The target is a copper-binding protein from Ramlibacter.

Target sequence: MAAAFQVQVDAHALTLPVESQGAIQVAQATPPFVNAEVTEVDESAGLVTLQHEDIPNLNMPAMVMPFEVADKKMLQGLKAGDRIRAQFDTVDGKMLLIRLERAR

Starting nanobody, numbered sequentially along the chain: QVQLQESGGGLVQPGGSLRLSCAASGFTFRILVMGWFRQAPGKEREFVAASLPRKGITNYADSVKGRFTISTDNAKNTVYLQMNSLNSGDTAVYYCAALVVLRLPGLPPVGYWYWGQGTQVTVSS

Here is the predicted structure of the unmutated complex.
């Protein structure tokens, strides 16, 4: 199994996705939704503090942690005590909350 | 803008101890989190410990609870990781990480993660 070389470095060098390898295709697994409770919101800084479950795709266990959100508008109306489901991803080296939904 | 400098890594025997330090410097910022992640060869980076100094909260990965202690010196913007009872599973590059709020003149505040360059911890007999 080689780095297949073209996924991480040359994905854009392929003309069309006609020569896809299953394990080296650019398709990424959708990040899982993780249950969390909001403990604090700093809407102006784009930050939310969560008591969250394990976040498998960040290798992060359940804890209380602030996160940067992908878009400050995601925090509108959110307050301490709210229960949410959230997706996280690493974008350009940053651990971001990329989606949230009210759970209750 | 913000720089993190780790120190204190090295070679240690099983059962031994090490203390890592990480100091933050740079532009005007407020630190929300200081913590440690680690990456062993061929493995994904994983969480180790974090301190939320203004809330008095500490968090640990299950694999290090009871053996590692995180602490902070807020006046120096420095976090420490005391690692006791080390075993071969603790061999890794340890990265300091910080989540800060940057305050630049005329701009809204922004939260941002910063990472250090890493310090090697090797546990071997």
């Amino acid at each position: 199994m080689a780095a297949a070389f073209q996924v991480q470095v040359d994905a854009h060098a392929l003309t069309l996705p006609v020569e896809s390898q299953g394990a080296i295709q650019v398709a990424q697994a959708t990040p899982p939704f993780v249950n969390a409770e909001v403990t604090e919101v700093d809407e102006s800084a784009g930050l939310v503090t969560l008591q969250h479950e394990d976040i498998p795709n960040l290798n992060m266990p359940a804890m209380v942690m602030p996160f940067e959100v992908a878009d400050k508008k995601m925090l509108q109306g959110l307050k301490a005590g709210d229960r949410i489901r959230a997706q996280f991803d690493t974008v350009d080296g940053k651990m971001l909350l990329i989606r949230l939904e009210r759970a209750r | 803008q913000v720089q993190l400098q780790e120190s204190g890594g090295g070679l240690v025997q099983p059962g031994g101890s090490l203390r890592l330090s990480c100091a933050a410097s740079g532009f005007t910022f407020r630190i929300l989190v200081m913590g440690w992640f680690r990456q062993a060869p061929g493995k994904e980076r994983e969480f180790v410990a974090a301190s939320l100094p203004r809330k008095g909260i500490t968090n640990y990965a299950d694999s290090v609870k009871g053996r590692f202690t995180i602490s902070t010196d807020n006046a120096k913007n420095t976090v420490y990781l005391q690692m006791n009872s080390l075993n071969s599973g603790d061999t890794a590059v340890y990265y300091c990480a910080a989540l800060v709020v940057l305050r630049l003149p005329g701009l809204p505040p922004v939260g941002y993660w910063y990472w250090g360059q890493g310090t090697q911890v090797t546990v071997s007999s």

No binding was measured; every structure, contact and effect below is the output of a prediction model.

The first variant carried a single mutation, N59L, in the second CDR loop (CDR2), and its predicted binding was reduced relative to the starting design. The binder's N59 had rested against the target's M63, and its side chain had hydrogen-bonded to the backbone of the target's V64. The model did not settle on a trustworthy placement for the variant, so the contacts of L59 cannot be read. Leucine has no polar group, so it probably could not replace that hydrogen bond. The starting design stayed the incumbent.

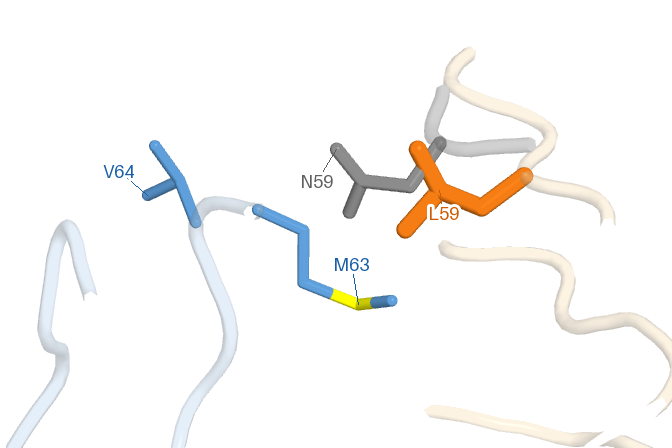
Close-up of N59L, with the old side chain in gray, the new one in orange and the target's M63 and V64 in blue. Only one of the repeated predictions is pictured each time, with dashes for its possible hydrogen bonds; some don't hold up in repeat predictions, and the text doesn't count them.

The next variant, V33D/L52V/L99F, changed one residue in each CDR loop. Predicted binding was reduced. In the incumbent, V33 sat against the target's M65 and P66, L52 against P66, and L99 against L47 and P66. Again the model gave no dependable placement for the variant. One plausible cost is D33, which put a negative charge where an apolar side chain had faced apolar neighbors, but the three mutations were not tested apart. None was kept.

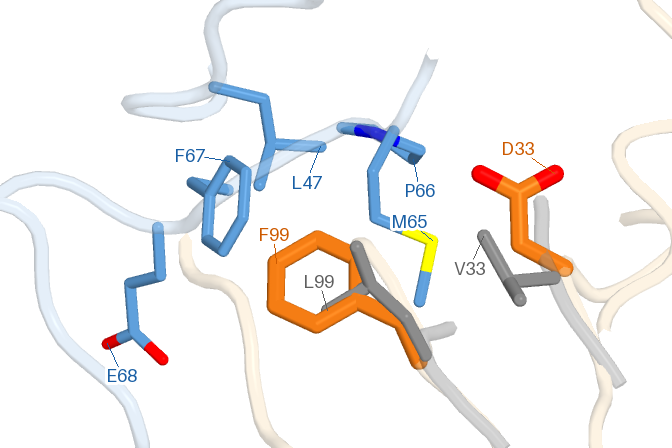
Close-up of V33D and L99F, laid onto the earlier design's pose, with the target's L47, M65, P66, F67 and E68.

K55N/V101L/V110K came next, one mutation in CDR2 and two in CDR3, and predicted binding was improved. K55 had formed a salt bridge with the target's E40, and N55 made no lasting contact. The neighboring R54, itself unchanged, took up a salt bridge with E40 instead. At position 101, leucine grazed the target's A45 and L47 just as valine had. At position 110, valine had only skimmed A45, whereas K110 formed a salt bridge with the target's E68. The binder's F47 also came to rest against M60. The pairing of opposite charges at K110 and E68 may have helped, though no variant isolated it. All three mutations entered the incumbent.

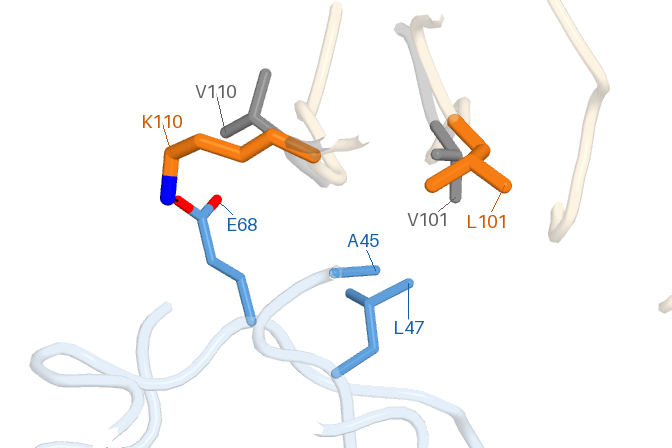
Close-up of V101L and V110K, with the target's A45, L47 and E68.

A variant with Y112T alone, also in CDR3, was improved in predicted binding. Y112 had made only light contact with the target's E68 and K94, while T112 hydrogen-bonded to K94. A small polar side chain may simply suit this charged spot better than a large aromatic one. The other changes were less favorable: the binder's K110 now lay near K94, another positive charge, and the binder's N59 lost its hydrogen bond to the backbone of V64. Y112T was carried forward.

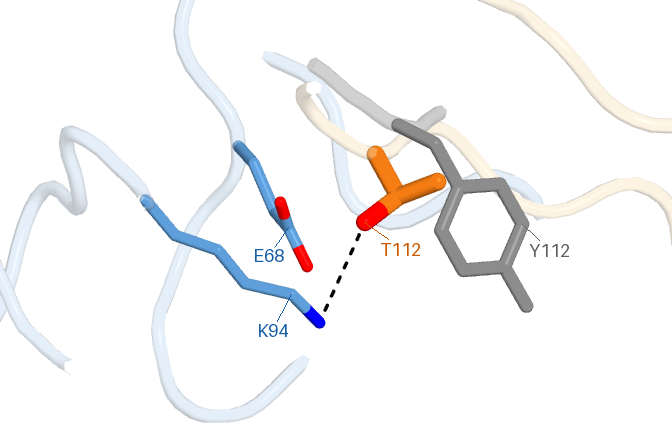
Close-up of Y112T, with the target's E68 and K94.

V33A, a single mutation in CDR1, also gave improved predicted binding. A33 still rested against the target's M65 and P66, as V33 had. Around it, the binder's A50 settled against M65, its N59 regained the hydrogen bond to the V64 backbone, and its E44 hydrogen-bonded to the target's own N59, although E46 lost its contact with that residue. The smaller side chain may have let its surroundings fit better while staying apolar. The incumbent now included V33A.

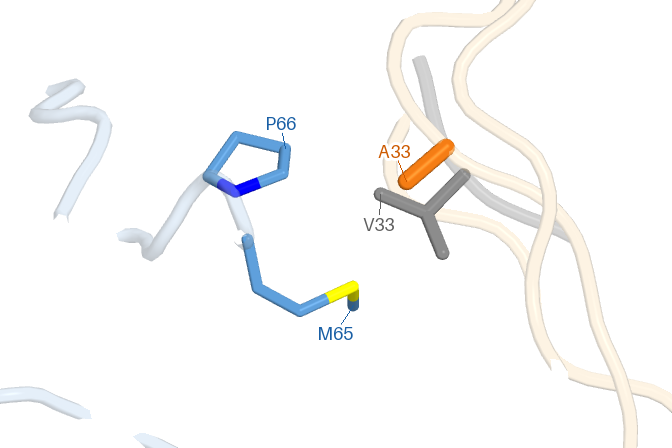
Close-up of V33A, with the target's M65 and P66.

Next door in CDR1, L32F left predicted binding much reduced. L32 had rested against the target's L47. The model could not place the variant reliably, so the fate of that contact is unknown. The bulk of the aromatic ring is a possible cause, but only an inference. The incumbent kept L32.

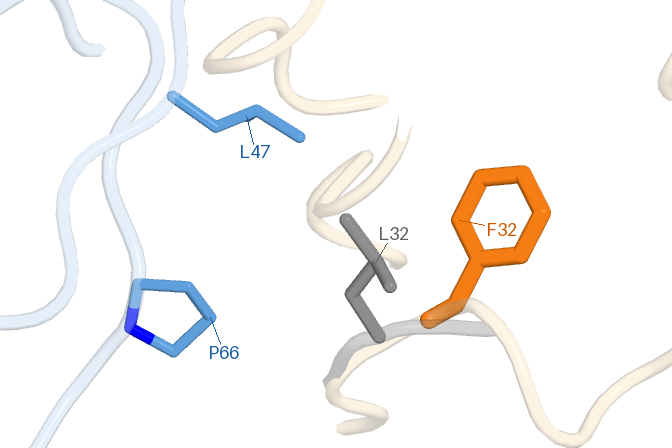
Close-up of L32F, laid onto the earlier design's pose, with the target's L47 and P66.

For G111F, in CDR3, predicted binding was reduced. The backbone of G111 had hydrogen-bonded to the backbone of the target's A45. That link was lost, and F111 lay instead against the target's T90, G93, K94 and M95, with the whole nanobody predicted in a different position. Glycine has no side chain to accommodate, so the large ring may have forced the shift. G111 was retained.

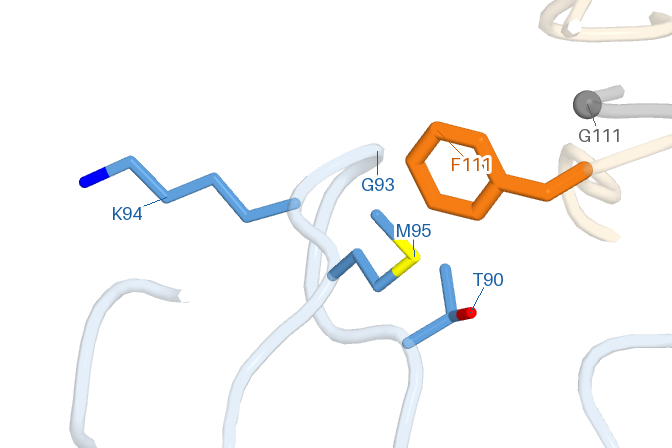
Close-up of G111F, with the old binder laid onto the new pose and the target's T90, G93, K94 and M95.

The variant I57Y/N59G/T112I, with two mutations in CDR2 and one in CDR3, had much reduced predicted binding. Y57 rested against the target's M63, where I57 had only brushed V64. G59 lost the hydrogen bond to the V64 backbone and kept just a faint touch of M63. I112 gave up the hydrogen bond to K94 and merely grazed E68. Farther away, L32 left L47, and E44 and R45 lost their hydrogen bonds to the target's N59, although E46 gained one. Neither glycine nor isoleucine has a polar side chain, which may explain part of the drop, but the mutations were not separated. The incumbent was unchanged.

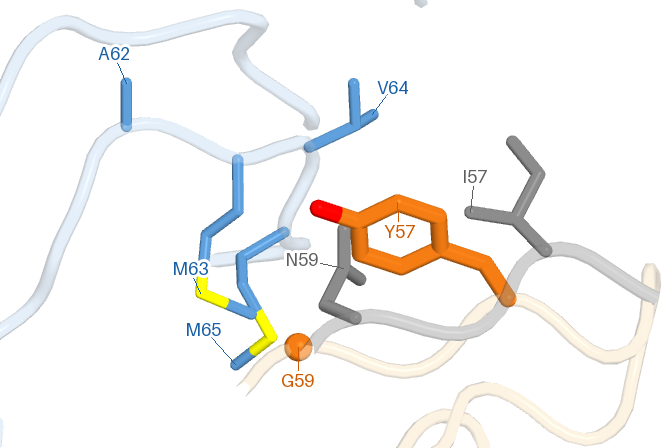
Close-up of I57Y and N59G, with the target's A62, M63, V64 and M65.

T28R/L32I/N55R/G56N spanned CDR1 and CDR2, and its predicted binding was improved. R55 formed a salt bridge with the target's E40, where N55 had made no steady contact. I32 rested against P66 rather than L47. Neither R28 nor N56 held on to the target, like the residues they replaced. Nearby, I57 settled against V64, while A33 lost its contact with M65. A positive side chain facing the negative E40 is a reasonable explanation, though the credit cannot be divided among the four. All of them joined the incumbent.

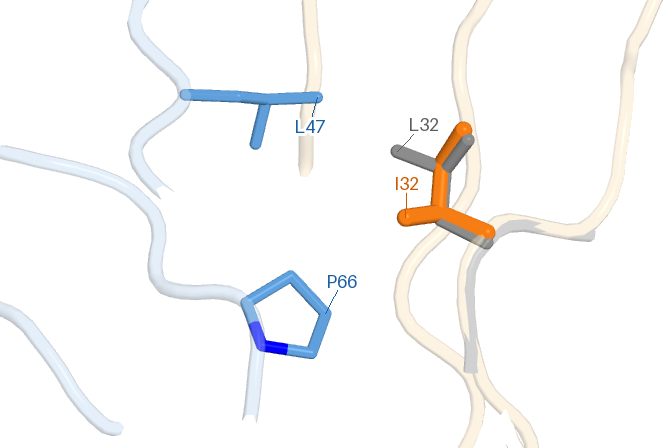
Close-up of L32I, with the target's L47 and P66.

Tested against this new incumbent, I57V/K110N/G111F left predicted binding roughly unchanged. V57 only brushed P66, where I57 had rested against V64. N110 lost the salt bridge with E68. F111 again gave up the backbone link to A45 and lay against T90, G93, K94 and M95, with the nanobody in a different position. The new contacts of the aromatic ring may have offset the losses, but the contacts alone do not settle it. None of the mutations was adopted.

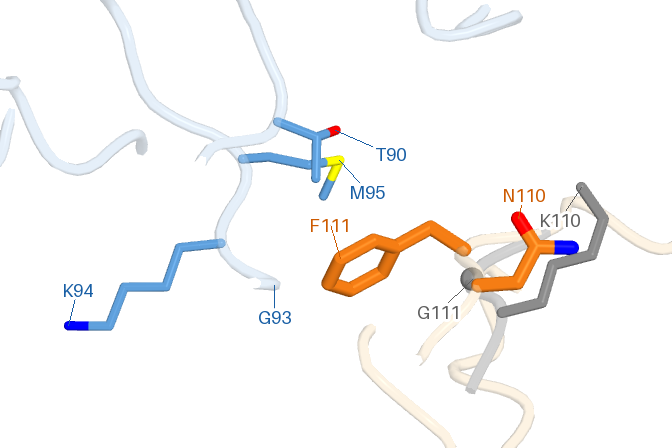
Close-up of K110N and G111F, with the old binder laid onto the new pose and the target's T90, G93, K94 and M95.

With L104D, in CDR3, predicted binding was about unchanged. Neither L104 nor D104 made a steady contact with the target, which would fit a position that matters little to the interface. The variant did lose the salt bridge between the binder's R54 and E40, and a hydrogen bond from the backbone of P109 to the target's K72; why this cost nothing is not clear. L104 stayed.

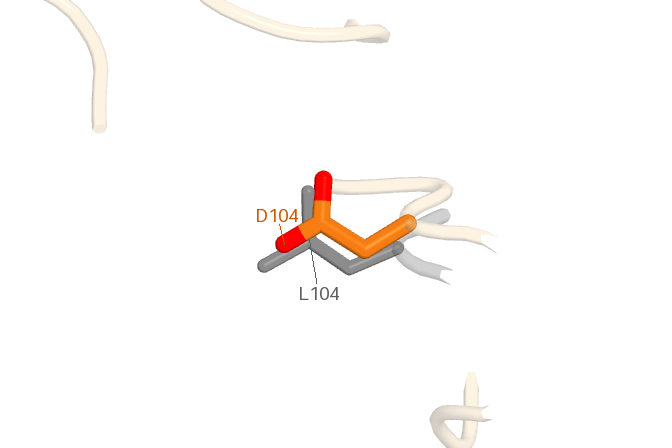
Close-up of L104D, with no target residue close enough to be drawn.

R54N/N59M/T112N, two mutations in CDR2 and one in CDR3, gave much reduced predicted binding. R54 had held a salt bridge with the target's E40, N59 had touched M63 and hydrogen-bonded to the V64 backbone, and T112 had hydrogen-bonded to E68 and K94. The model offered no dependable placement for the variant. Asparagine at 54 has no charge to pair with E40, and methionine at 59 is apolar, so either change could have contributed. The incumbent held.

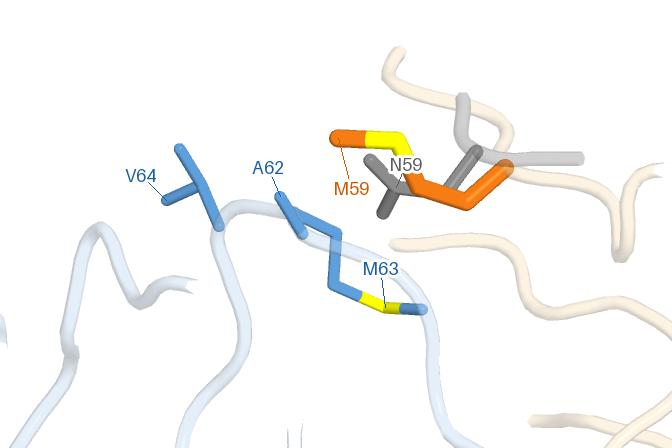
Close-up of N59M, with the target's A62, M63 and V64.

In R54Y/R55D/T112S, which again touched CDR2 and CDR3, predicted binding was reduced. Y54 made no steady contact, and D55 brought a negative charge close to the target's negative E40. S112 skimmed E68 and K94 without the hydrogen bonds T112 had made. Repulsion between D55 and E40 is a likely part of the loss, though not an isolated one. No mutation was kept.

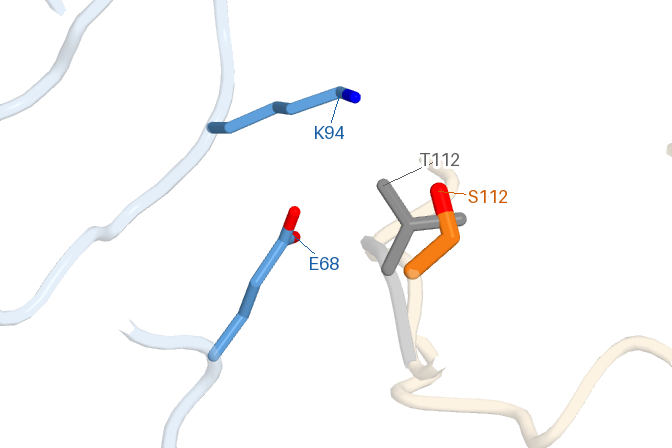
Close-up of T112S, with the old binder laid onto the new pose and the target's E68 and K94.

R55F/L101F/P108V, one mutation in CDR2 and two in CDR3, had much reduced predicted binding. F55 rested against the target's P66 instead of pairing with E40. F101 lay against G93 and K94, where L101 had only grazed A45, and V108 lost the light touch P108 had made with K72. The nanobody also took a different position. An uncharged ring at 55 cannot replace the salt bridge, which may be one reason. The incumbent stood.

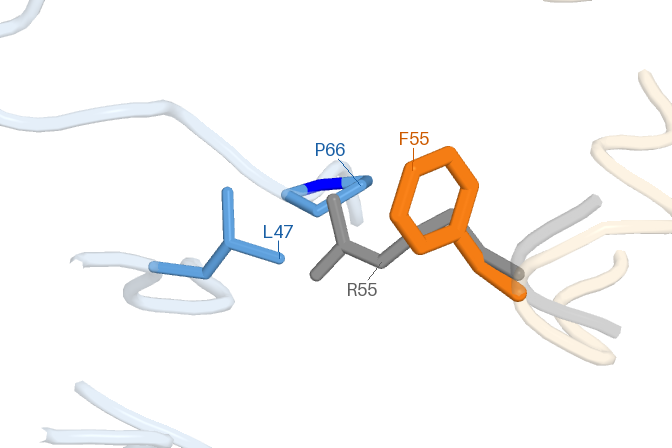
Close-up of R55F, with the old binder laid onto the new pose and the target's L47 and P66.

P109D, alone in CDR3, left predicted binding about unchanged. P109 had rested against the target's S44, and its backbone had hydrogen-bonded to K72. D109 only skimmed S44 and A45. The contacts do not explain why this thinner set served as well. P109 remained in the incumbent.

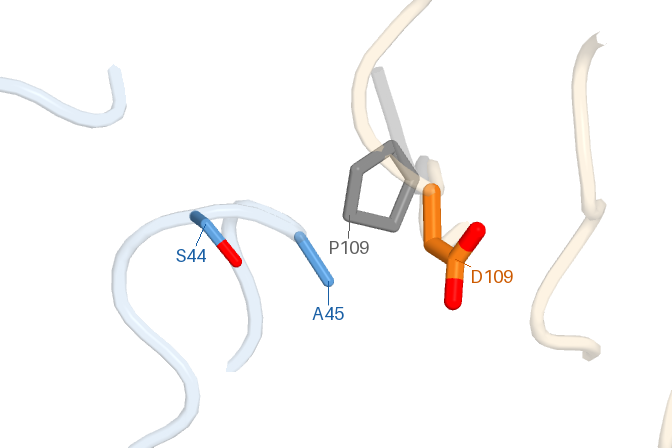
Close-up of P109D, with the target's S44 and A45.

The CDR3 variant L99E/L101E/G111A showed much reduced predicted binding, even though several contacts survived or grew. E99 stayed against the target's L47, P66 and F67, and its side chain hydrogen-bonded to the backbone of E68. A111 kept the backbone link to A45 and also touched L47. E101, however, rested against A45 close to the target's D42, another negative charge, and R54 lost its salt bridge with E40. Repulsion at D42 may have outweighed the gains, but the mutations came together. None was carried forward.

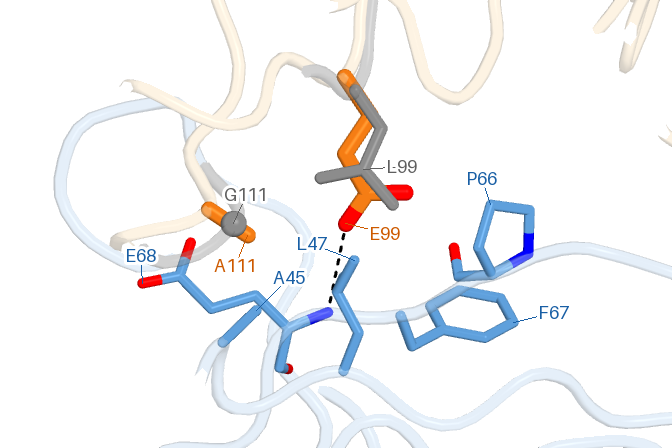
Close-up of L99E and G111A, with the target's A45, L47, P66, F67 and E68.

I32V/R54K/N59I/L101M, spread over all three CDR loops, also had much reduced predicted binding. Before the change, I32 rested against the target's P66, R54 paired with E40, N59 touched M63 and hydrogen-bonded to the V64 backbone, and L101 grazed A45. The variant had no reliable placement. K54 kept its positive charge, so lost charge is not the explanation there; the apolar I59 in place of a polar residue is a likelier one. The incumbent was again kept.

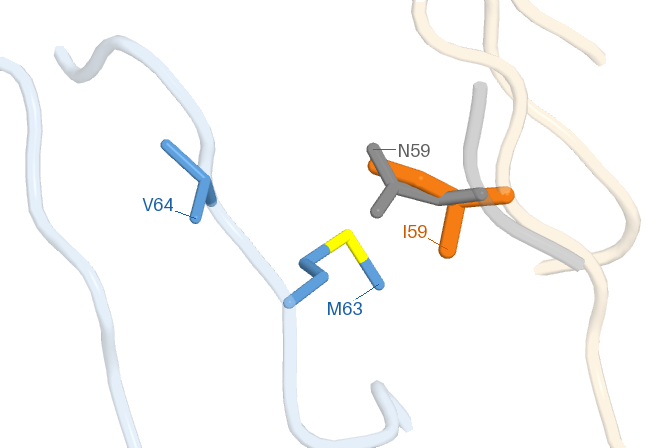
Close-up of N59I, with the target's M63 and V64.

P53V/L99A/P109D, one mutation in CDR2 and two in CDR3, improved predicted binding. V53 made no steady contact, as P53 had not. A99 only grazed P66, where L99 had rested against L47, P66 and F67, and D109 skimmed S44 and A45. In return, the binder's W113 came to rest against P66 and its side chain hydrogen-bonded to the P66 backbone, giving up a similar bond to M95, while F47 gained contact with M65. The smaller alanine may have made room for W113. P109D alone had changed little, so the gain probably depended on one or both of its partners. All three mutations were added to the incumbent.

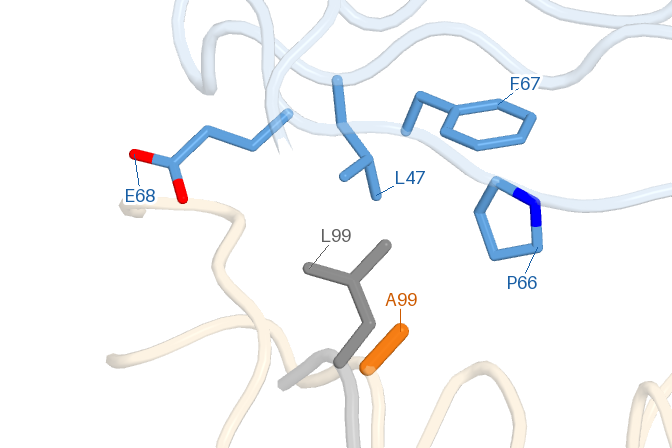
Close-up of L99A, with the target's L47, P66, F67 and E68.

D109S then returned to the residue just introduced in CDR3, and predicted binding was about unchanged. S109 skimmed the target's S44 and A45 exactly as D109 had. With contact this light, the loss of a negative charge probably had little to act on. D109 stayed.

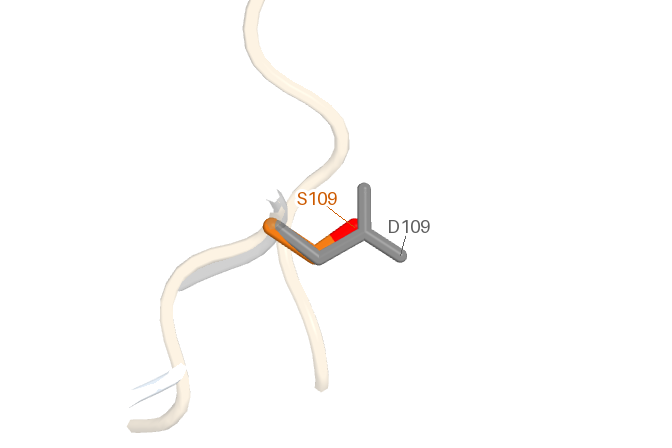
Close-up of D109S, with no target residue close enough to be drawn.

The best design overall was therefore the incumbent that already carried P53V/L99A/P109D. Compared with the starting nanobody, it held T28R/L32I/V33A/P53V/K55R/G56N/L99A/V101L/P109D/V110K/Y112T, and its predicted binding was much improved.

Final nanobody: QVQLQESGGGLVQPGGSLRLSCAASGFRFRIIAMGWFRQAPGKEREFVAASLVRRNITNYADSVKGRFTISTDNAKNTVYLQMNSLNSGDTAVYYCAAAVLLRLPGLPDKGTWYWGQGTQVTVSS

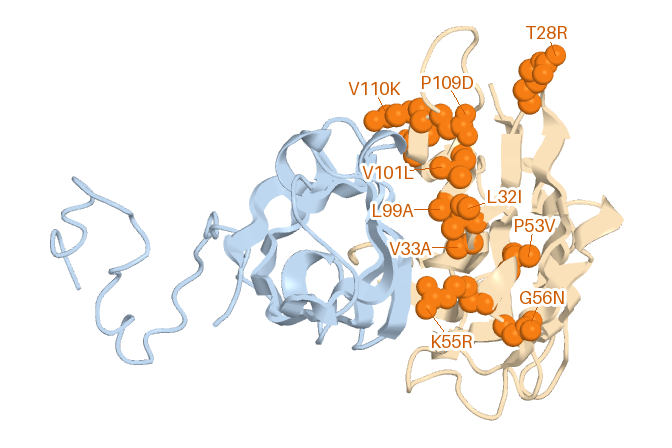
The whole final complex, with the target in pale blue, the binder in pale orange and the side chains that differ from the start shown as orange spheres.

The predictions favor a binder that covers the target's apolar strand residues M63, V64, M65 and P66 with fitted apolar side chains, and meets the charged residues around them with polar or oppositely charged ones. In the final design, I32, A33, F47, A50, L52, I57 and W113 did the apolar work. Size mattered: alanine at 33 was favored on its own, and phenylalanine at 32 was strongly disfavored on its own. Alanine at 99 came with a gain only in company.

Position 59 is best left as asparagine, which touches M63 and can hydrogen-bond to the V64 backbone. Every replacement tried there accompanied a loss, though only leucine was tested alone, and one improved variant lacked that bond. Near E40, a positive side chain at 55 is the sensible choice; aspartate and phenylalanine there came with losses, in mixed variants. Threonine at 112, beside E68 and K94, was favored alone over tyrosine, and its later replacements all appeared in weaker combinations. Lysine at 110 can pair with E68, but a combination without it held level, so its value is less certain.

Glycine at 111 supports a backbone link to A45. Phenylalanine there was unfavorable alone but neutral in a later combination, so caution is wiser than a ban. Positions 104 and 109 tolerated the changes tested alone. Above all, the predictions advise against negative charges near E40 or D42, and against giving up the polar side chain at 59 for an apolar one.